# Designing a minibinder against a PaaI family thioesterase

A phenylalanine in a surface loop is the most distinctive residue of this site on the PaaI family thioesterase from Massilicoli timonensis. Beside it lie strands that mix hydrophobic and charged side chains, and a loop with a lysine between two glutamates.

Target sequence: MNTEQIMERINSSPYLKENHLQVEMMQEKEAIASIIIDDNILNPHGYAHGGAIYSVADLAAGAACCYGGRSVVTLNGSINYIKAGSGFKLLAHAEVISKGGHTAVIGVRITNEKEILIAQATFTMYFVDQDRYDVKR

Starting binder, 91 residues: HQKRVARLARRLYADVYTAAVVDMHKKKRKKISDDNRALVDQGEKLADTAGAGSSDAIDDAEDLYKGLVKVRGKDDPLSKQAKAVYAVAKQ

The two are predicted to dock like this:
């Protein structure tokens, strides 16, 4: 599968569709994902929920590892929430910091459309054998 | 009507910004290009005037549409989105 086909498969998943999450770009060592700040993801203060911010960060981290068709799952994620999740759309930019045979360390920055830094995260991703991992339906 | 135009304008602004950031990273630039920065600024202006319920949103939507056509072509999805926003704003 080419990069566009991989992105289309990821973006058609129910969790992403239901929460307005999308992979915007995927390249060898980086990816961009987005989330629309709609009412369904607001915290009690009217800003993007921390769980929604984590979701777009995790999506970007996974997408940065999927170039070339490899499959990953999240082993660990750590996030620092720097400013309230204001704006209309959040972008998560993920970059591969280090890649081994089984794992990768990914750095993620999350900003809004006014270029405000909302959060910053580090993820450890684990590469899986897709044939043995996928649920057979 | 004015709330619908505001929602569409806000979304178009965010999508124009998204495309500018994607272009920057694909081209390995350290900042958004001058052409894309101008489009982002036009998108912000439109989101502001539409959010205020101002009739200036009609002219601002047209300006953004023309800018998108110049930079990306008339068949680009963002140009088509901007055309639709302009059409709704005129209603």
């Amino acid at each position: 599968m080419n990069t566009e086909q991989i992105m289309e498969r990821i973006n058609s998943s129910p969790y992403l569709k239901e929460n307005h999450l999308q992979v915007e770009m995927m390249q060898e060592k980086e990816a961009i994902a987005s989330i629309i700040i709609d009412d369904n993801i607001l915290n009690p203060h009217g800003y993007a929920h921390g769980g929604a911010i984590y979701s777009v960060a995790d999506l970007a981290a996974g997408a940065a590892c999927c170039y070339g068709g490899r499959s990953v799952v999240t082993l660990n994620g750590s996030i620092n929430y720097i400013k309230a999740g204001s704006g209309f759309k959040l972008l998560a930019h993920a970059e591969v910091i280090s890649k081994g045979g089984h794992t990768a360390v990914i750095g993620v920055r999350i900003t809004n459309e006014k270029e405000i830094l909302i959060a910053q995260a580090t993820f450890t991703m684990y590469f899986v054998d897709q044939d043995r991992y996928d649920v057979k339906r | 009507h004015q709330k619908r135009v505001a929602r569409l304008a806000r979304r178009l602004y965010a999508d124009v910004y998204t495309a500018a950031v994607v272009d920057m990273h694909k081209k390995k630039r350290k900042k958004i290009s001058d052409d894309n920065r101008a489009l982002v600024d036009q998108g912000e202006k439109l989101a502001d005037t539409a959010g205020a319920g101002s009739s200036d949103a009609i002219d601002d939507a047209e300006d953004l549409y023309k800018g998108l056509v110049k930079v990306r072509g008339k068949d680009d999805p963002l140009s088509k989105q901007a055309k639709a926003v302009y059409a709704v704003a005129k209603q």

All structures and binding changes described here were computed, and none was measured in the laboratory.

At the start, binder helix 1 ran from the target's F88, across K89 and L91, to M25, I32 and H93. Helix 2 formed salt bridges with the target's K114 and E115. Each trial mutated the working design, the best binder up to that point, and was compared with it.

## Helix 1 and the strands beneath it

Trial 1 made R10L, R11A and T18S in helix 1, and predicted affinity fell. L10 still lay against the target's F88, while A11 exchanged the arginine's contact with target I36 for one with F88. S18 kept the hydrogen bond to target K89 but no longer reached E24 or L91. Losing threonine's methyl group may have loosened the fit, though the mutations were not tested separately.

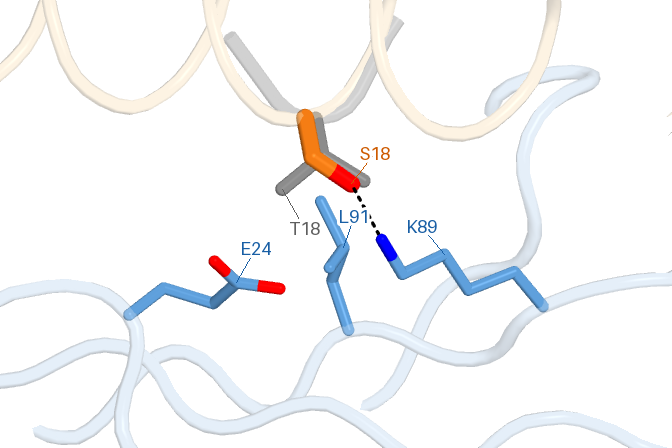
T18S near target E24, K89 and L91, with the old side chain gray, the new one orange and target residues blue. The close-ups each come from a single predicted structure, whose polar contacts are dashed; the description keeps to bonds found in a majority of the models.

Trial 2 paired R10M in helix 1 with R37M in helix 2, leaving predicted affinity about the same. Methionine rested on the target's F88 as arginine had. M37 lost the salt bridge to target E115, while binder Y17 gained a hydrogen bond to E115 and binder H25 gained one to target E30. The bridge was apparently dispensable here, or the new bonds offset its loss. The starting design was retained.

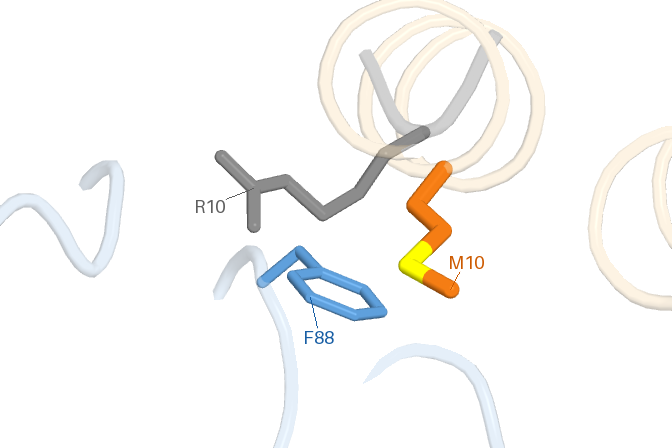
R10M beside target F88.

In trial 3, H25F and K26L at the end of helix 1 made little difference to predicted affinity and were not kept. F25 covered the same target residues as histidine: M25, I32 and H93. L26 stayed against target M25 and also reached Q27. Greater hydrophobicity here brought no evident benefit.

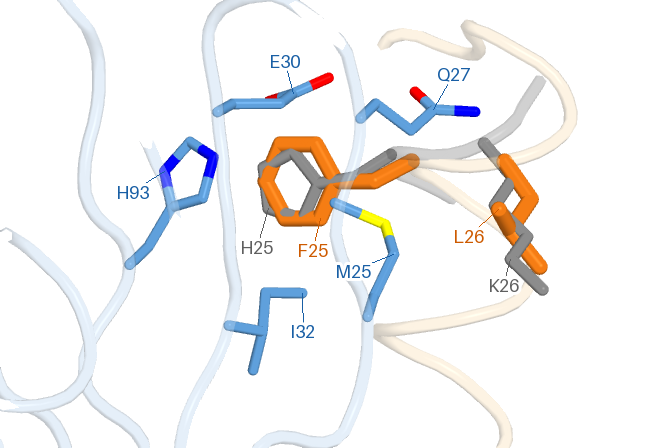
H25F and K26L with target M25, Q27, E30, I32 and H93.

Trial 4 combined R10L, Y17M and V22P, all in helix 1, and predicted affinity fell sharply. The variant could not be placed reliably on the target. Previously, R10 had met target F88, Y17 had spanned L91, E113 and E115, and V22 had touched M25. Proline is a plausible cause, since it lacks the backbone hydrogen that a helix needs for its regular bonding.

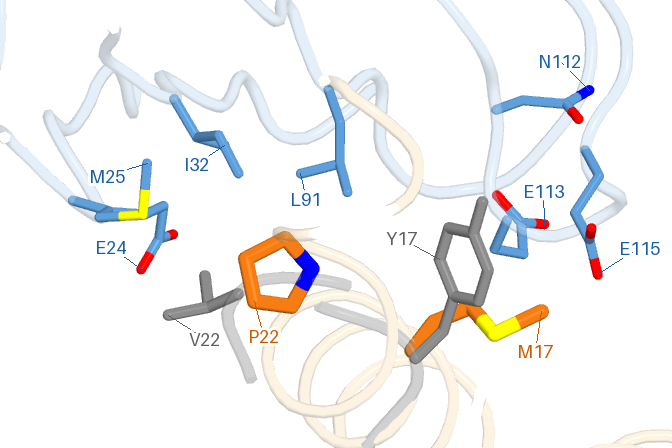
Y17M and V22P laid onto the earlier pose, near target M25, L91, E113 and E115.

## The glutamate loop and the middle of helix 1

Trial 5 introduced Y17H in helix 1, R29E in the following loop and A84D in helix 4. Predicted affinity rose. The smaller H17 gave up the target's L91 but stayed against E113 and E115, forming a hydrogen bond to E115. A compact hydrogen-bond donor plausibly suits this acidic loop. Binder H25 also gained a hydrogen bond to target E30. Positions 29 and 84 had no persistent target contact before or after, although indirect effects were possible. All three mutations entered the working design.

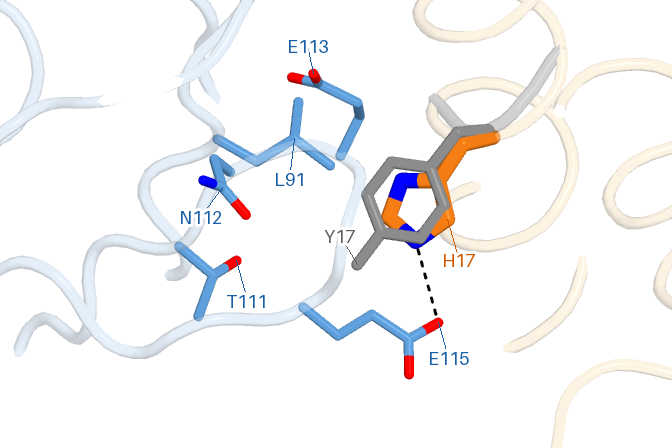
Y17H among target L91, N112, E113 and E115.

Trial 6, with R11S, T18Q and H25Q along helix 1, was expected to hurt binding severely. No trustworthy binding position emerged. R11 had touched the target's I36 and F88, T18 had fitted against E24 and L91 while bonding to K89, and H25 had covered the patch around M25. Glutamine may be too long for threonine's place, but changes at such scattered points obscured the cause.

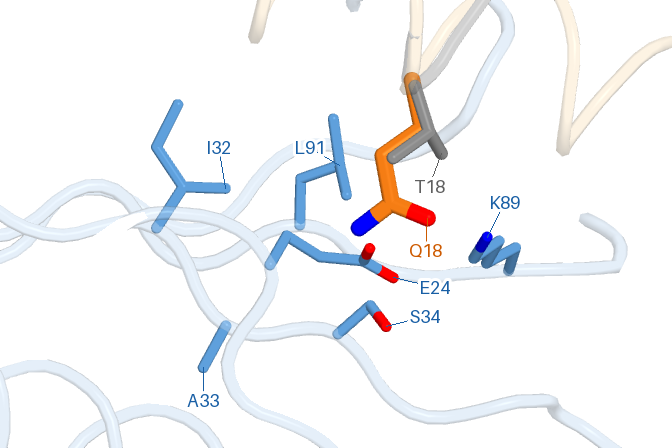
T18Q laid onto the earlier pose, near target E24, K89 and L91.

Predicted affinity decreased in trial 7, which made K26P at the end of helix 1 and R37K in helix 2. P26 lost contact with the target's M25. K37 retained a positive charge but not the salt bridge to target E115, perhaps because lysine is shorter than arginine. Since losing that bridge had been tolerated in trial 2, the proline was the likelier problem.

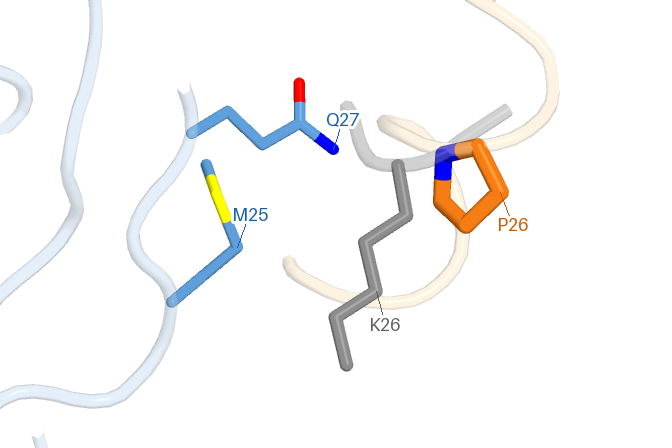
K26P near target M25 and Q27.

Trial 8 put R11H and V22L in helix 1 and E44P in helix 2, and predicted affinity dropped steeply. H11 only grazed the target's I36 and D38, L22 shifted from target M25 to E24, and P44 lost the salt bridge to target K114. Binder T18 also came away from L91, and binder K26 from M25. Such widespread losses suggested that the binder sat differently, possibly because proline distorted helix 2 or leucine crowded the strands.

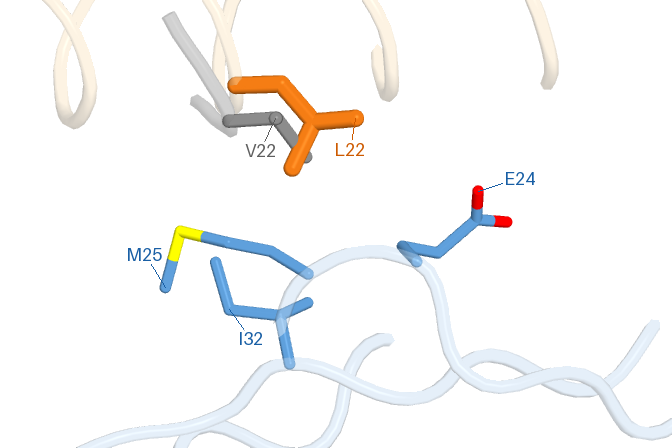
V22L with target E24, M25 and I32.

Trial 9 brought together A14D and H25F in helix 1 with R37V in helix 2. These were predicted to impair binding greatly. A14 had nestled against the target's K89 and E113, whereas D14 merely brushed K89, and neighboring binder Y13 lost E113. F25 kept target I32 and H93 but lost M25 and the bond to E30. V37 had no bridge to E115. Similar changes at 25 and 37 had been tolerated in the starting design, which cast suspicion on D14.

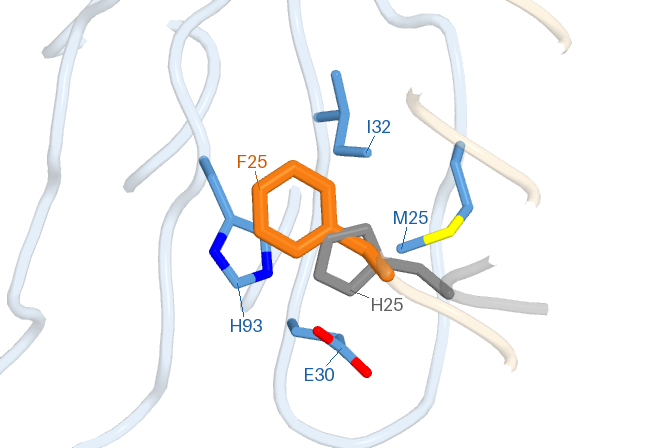
H25F with target M25, E30, I32 and H93.

In trial 10, A14D was paired with I32K in the binder's loop, and predicted affinity again fell sharply. D14 touched the target's K89 but brought its negative charge close to E113. K32 lost the isoleucine's faint contact with target E115, binder Y13 left E113, and binder R37 lost its salt bridge. The two trials sharing A14D suggested that this spot suits a small, uncharged side chain, despite the nearby lysine.

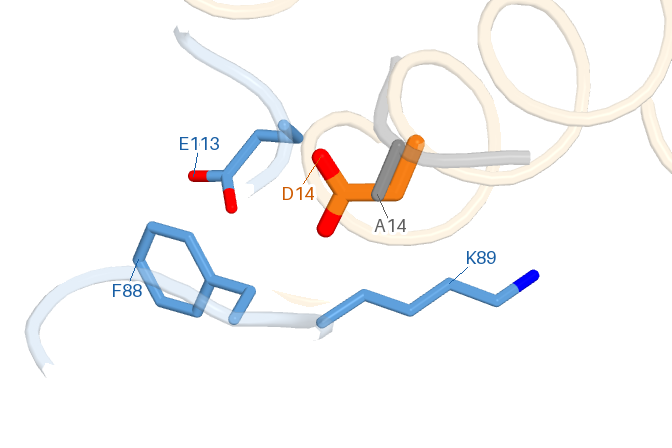
A14D near target F88, K89 and E113.

## The two ends of the helix 1 interface

Trial 11 tested H25V and K26L in helix 1 with N36D in helix 2. Predicted affinity was essentially unchanged, so the working design stayed. V25 touched the target's M25, E30, I32 and H93 but could not hydrogen-bond to E30. L26 again reached target Q27 as well as M25, and position 36 remained clear of the target. The patch seemed to accept nonpolar side chains without rewarding them.

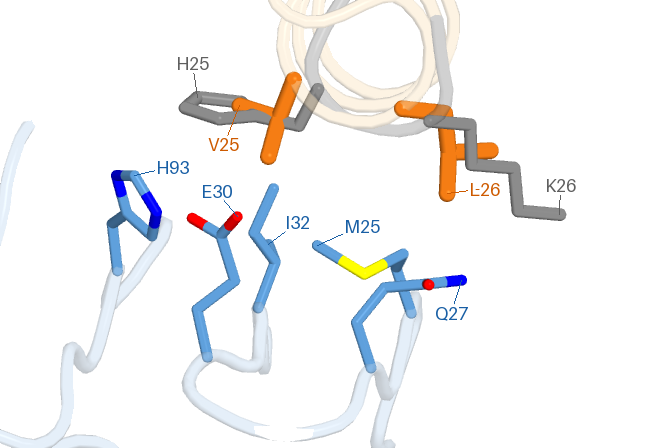
H25V and K26L with target M25, Q27, E30, I32 and H93.

A large decrease in predicted affinity followed in trial 12, from R10Y and V22E in helix 1 and E44L in helix 2. The binder's placement became too uncertain to read new contacts. R10 had only skimmed the target's F88, so the other mutations looked more suspect. V22E put a charge where valine had met target M25, close to the acidic E24, and E44L removed the partner of target K114.

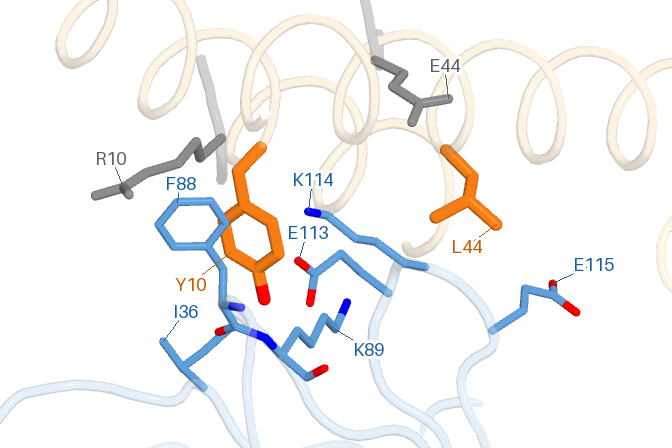
R10Y and E44L laid out with target F88, K89, K114 and E115.

Trial 13 made D15E and H17L in the middle of helix 1, and predicted affinity fell. The longer E15 preserved the salt bridge to the target's K89 but approached the like charge of E24. L17 still touched target E113 and E115 but lost the hydrogen bond to E115. Either the repulsion or a nonpolar group beside the glutamates could explain the decline.

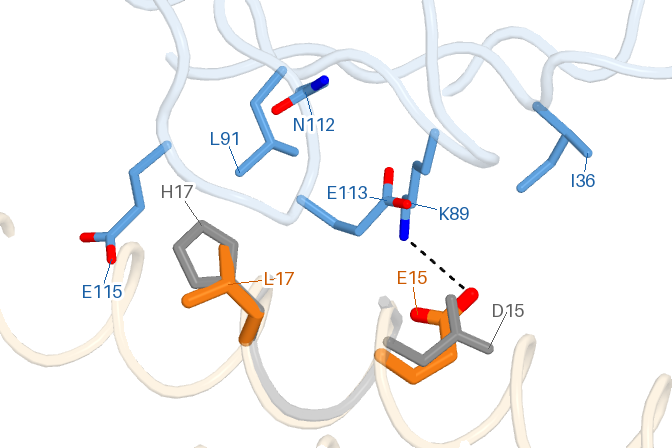
H17L and D15E with target K89, L91, E113 and E115.

With R10Q and H25R in helix 1, trial 14 was predicted to improve binding. Q10 settled against the target's F88, where arginine's contact had become marginal. R25 left target H93 but lay along M25, E30 and I32, replacing the hydrogen bond to E30 with a salt bridge. Arginine plausibly suits this patch because its hydrocarbon stem covers nonpolar residues while its charged tip reaches the acid. Neither mutation was isolated, and both joined the working design.

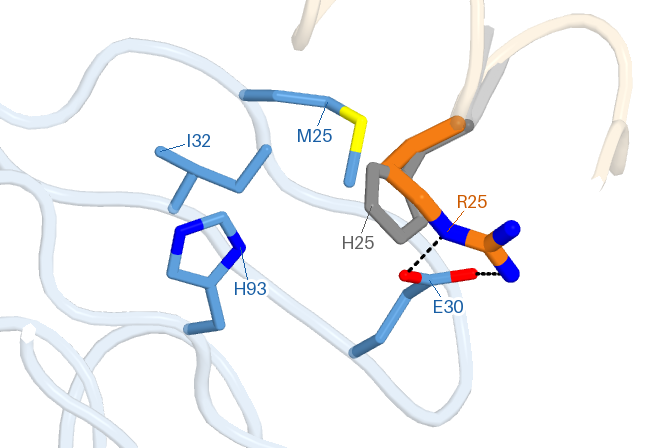
H25R with target M25, E30, I32 and H93.

Trial 15 combined R11E and V21P in helix 1 with E44N in helix 2, and predicted affinity plunged. No dependable model of the complex was obtained. R11 had touched the target's I36, V21 had rested on L91, and E44 had paired with K114. A proline in the middle of the main binding helix was the obvious suspect, though the charge changes may have contributed.

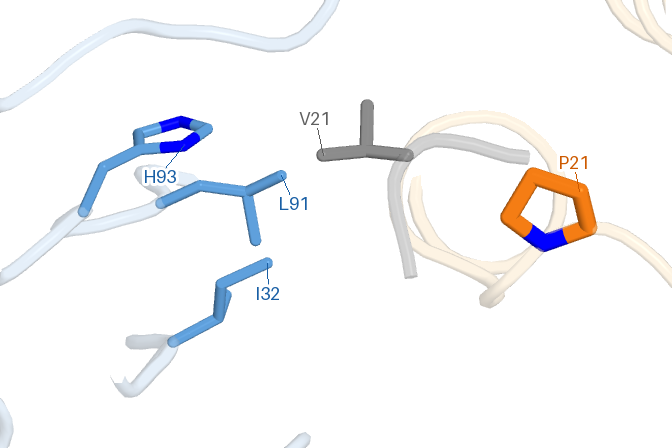
V21P laid onto the earlier pose, near target I32, L91 and H93.

Trial 16 restored two starting residues in helix 1, through Q10R and H17Y, and added G51A in helix 2. Predicted affinity decreased markedly. R10 still met the target's F88, and position 51 stayed away from the target. Y17 regained target L91 but lacked histidine's hydrogen bond to E115. This agreed with a preference for histidine, although the contacts did not fully explain so large a fall.

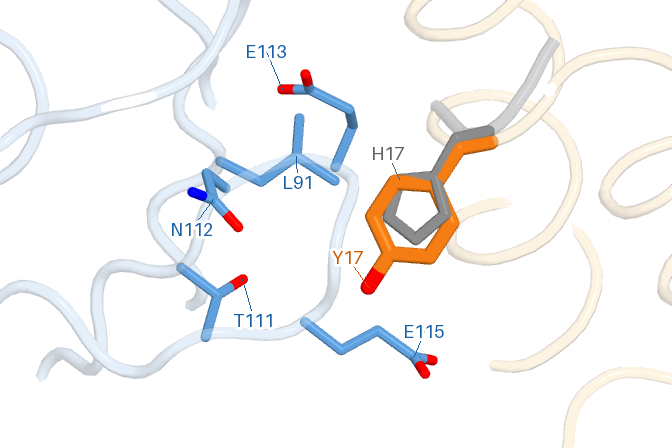
H17Y among target L91, N112, E113 and E115.

## What the target wants from a binder

The best design came from trial 14 and carried R10Q, Y17H, H25R, R29E and A84D. Its predicted affinity was far higher than at the start, and its interface was modelled with confidence.

Final binder: HQKRVARLAQRLYADVHTAAVVDMRKKKEKKISDDNRALVDQGEKLADTAGAGSSDAIDDAEDLYKGLVKVRGKDDPLSKQAKDVYAVAKQ

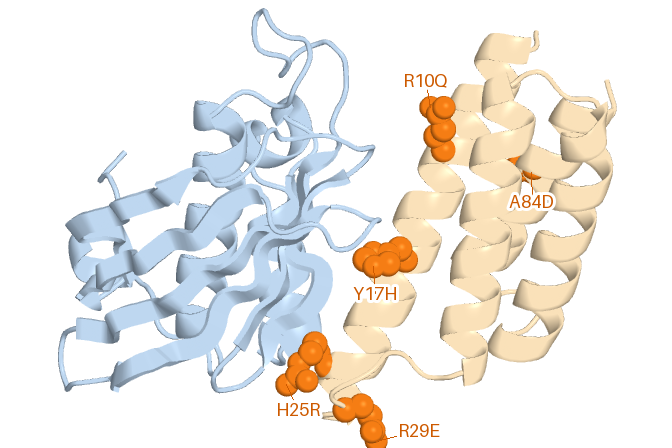
The final complex, with the target pale blue, the binder pale orange and side chains that differ from the start as orange spheres.

The predictions favored an unbroken helix 1 with compact side chains at its center: binder A14 against target K89, T18 bonding to K89 and touching L91, V21 on L91, and V22 on M25. Around them, they favored polar residues matched to the target's charges: binder D15 for K89, H17 for E115, R25 for E30 and E44 for K114. At the other end of the helix, binder Q10 and Y13 met target F88, and R11 met I36. Binder R37 paired with E115 but appeared less essential. Because mutations came in groups, each of these preferences remains an inference.

The predictions disfavored proline in either binding helix, aspartate at binder position 14, and longer acidic side chains near target E24. Extra hydrophobicity at binder positions 25 and 26 offered no predicted gain.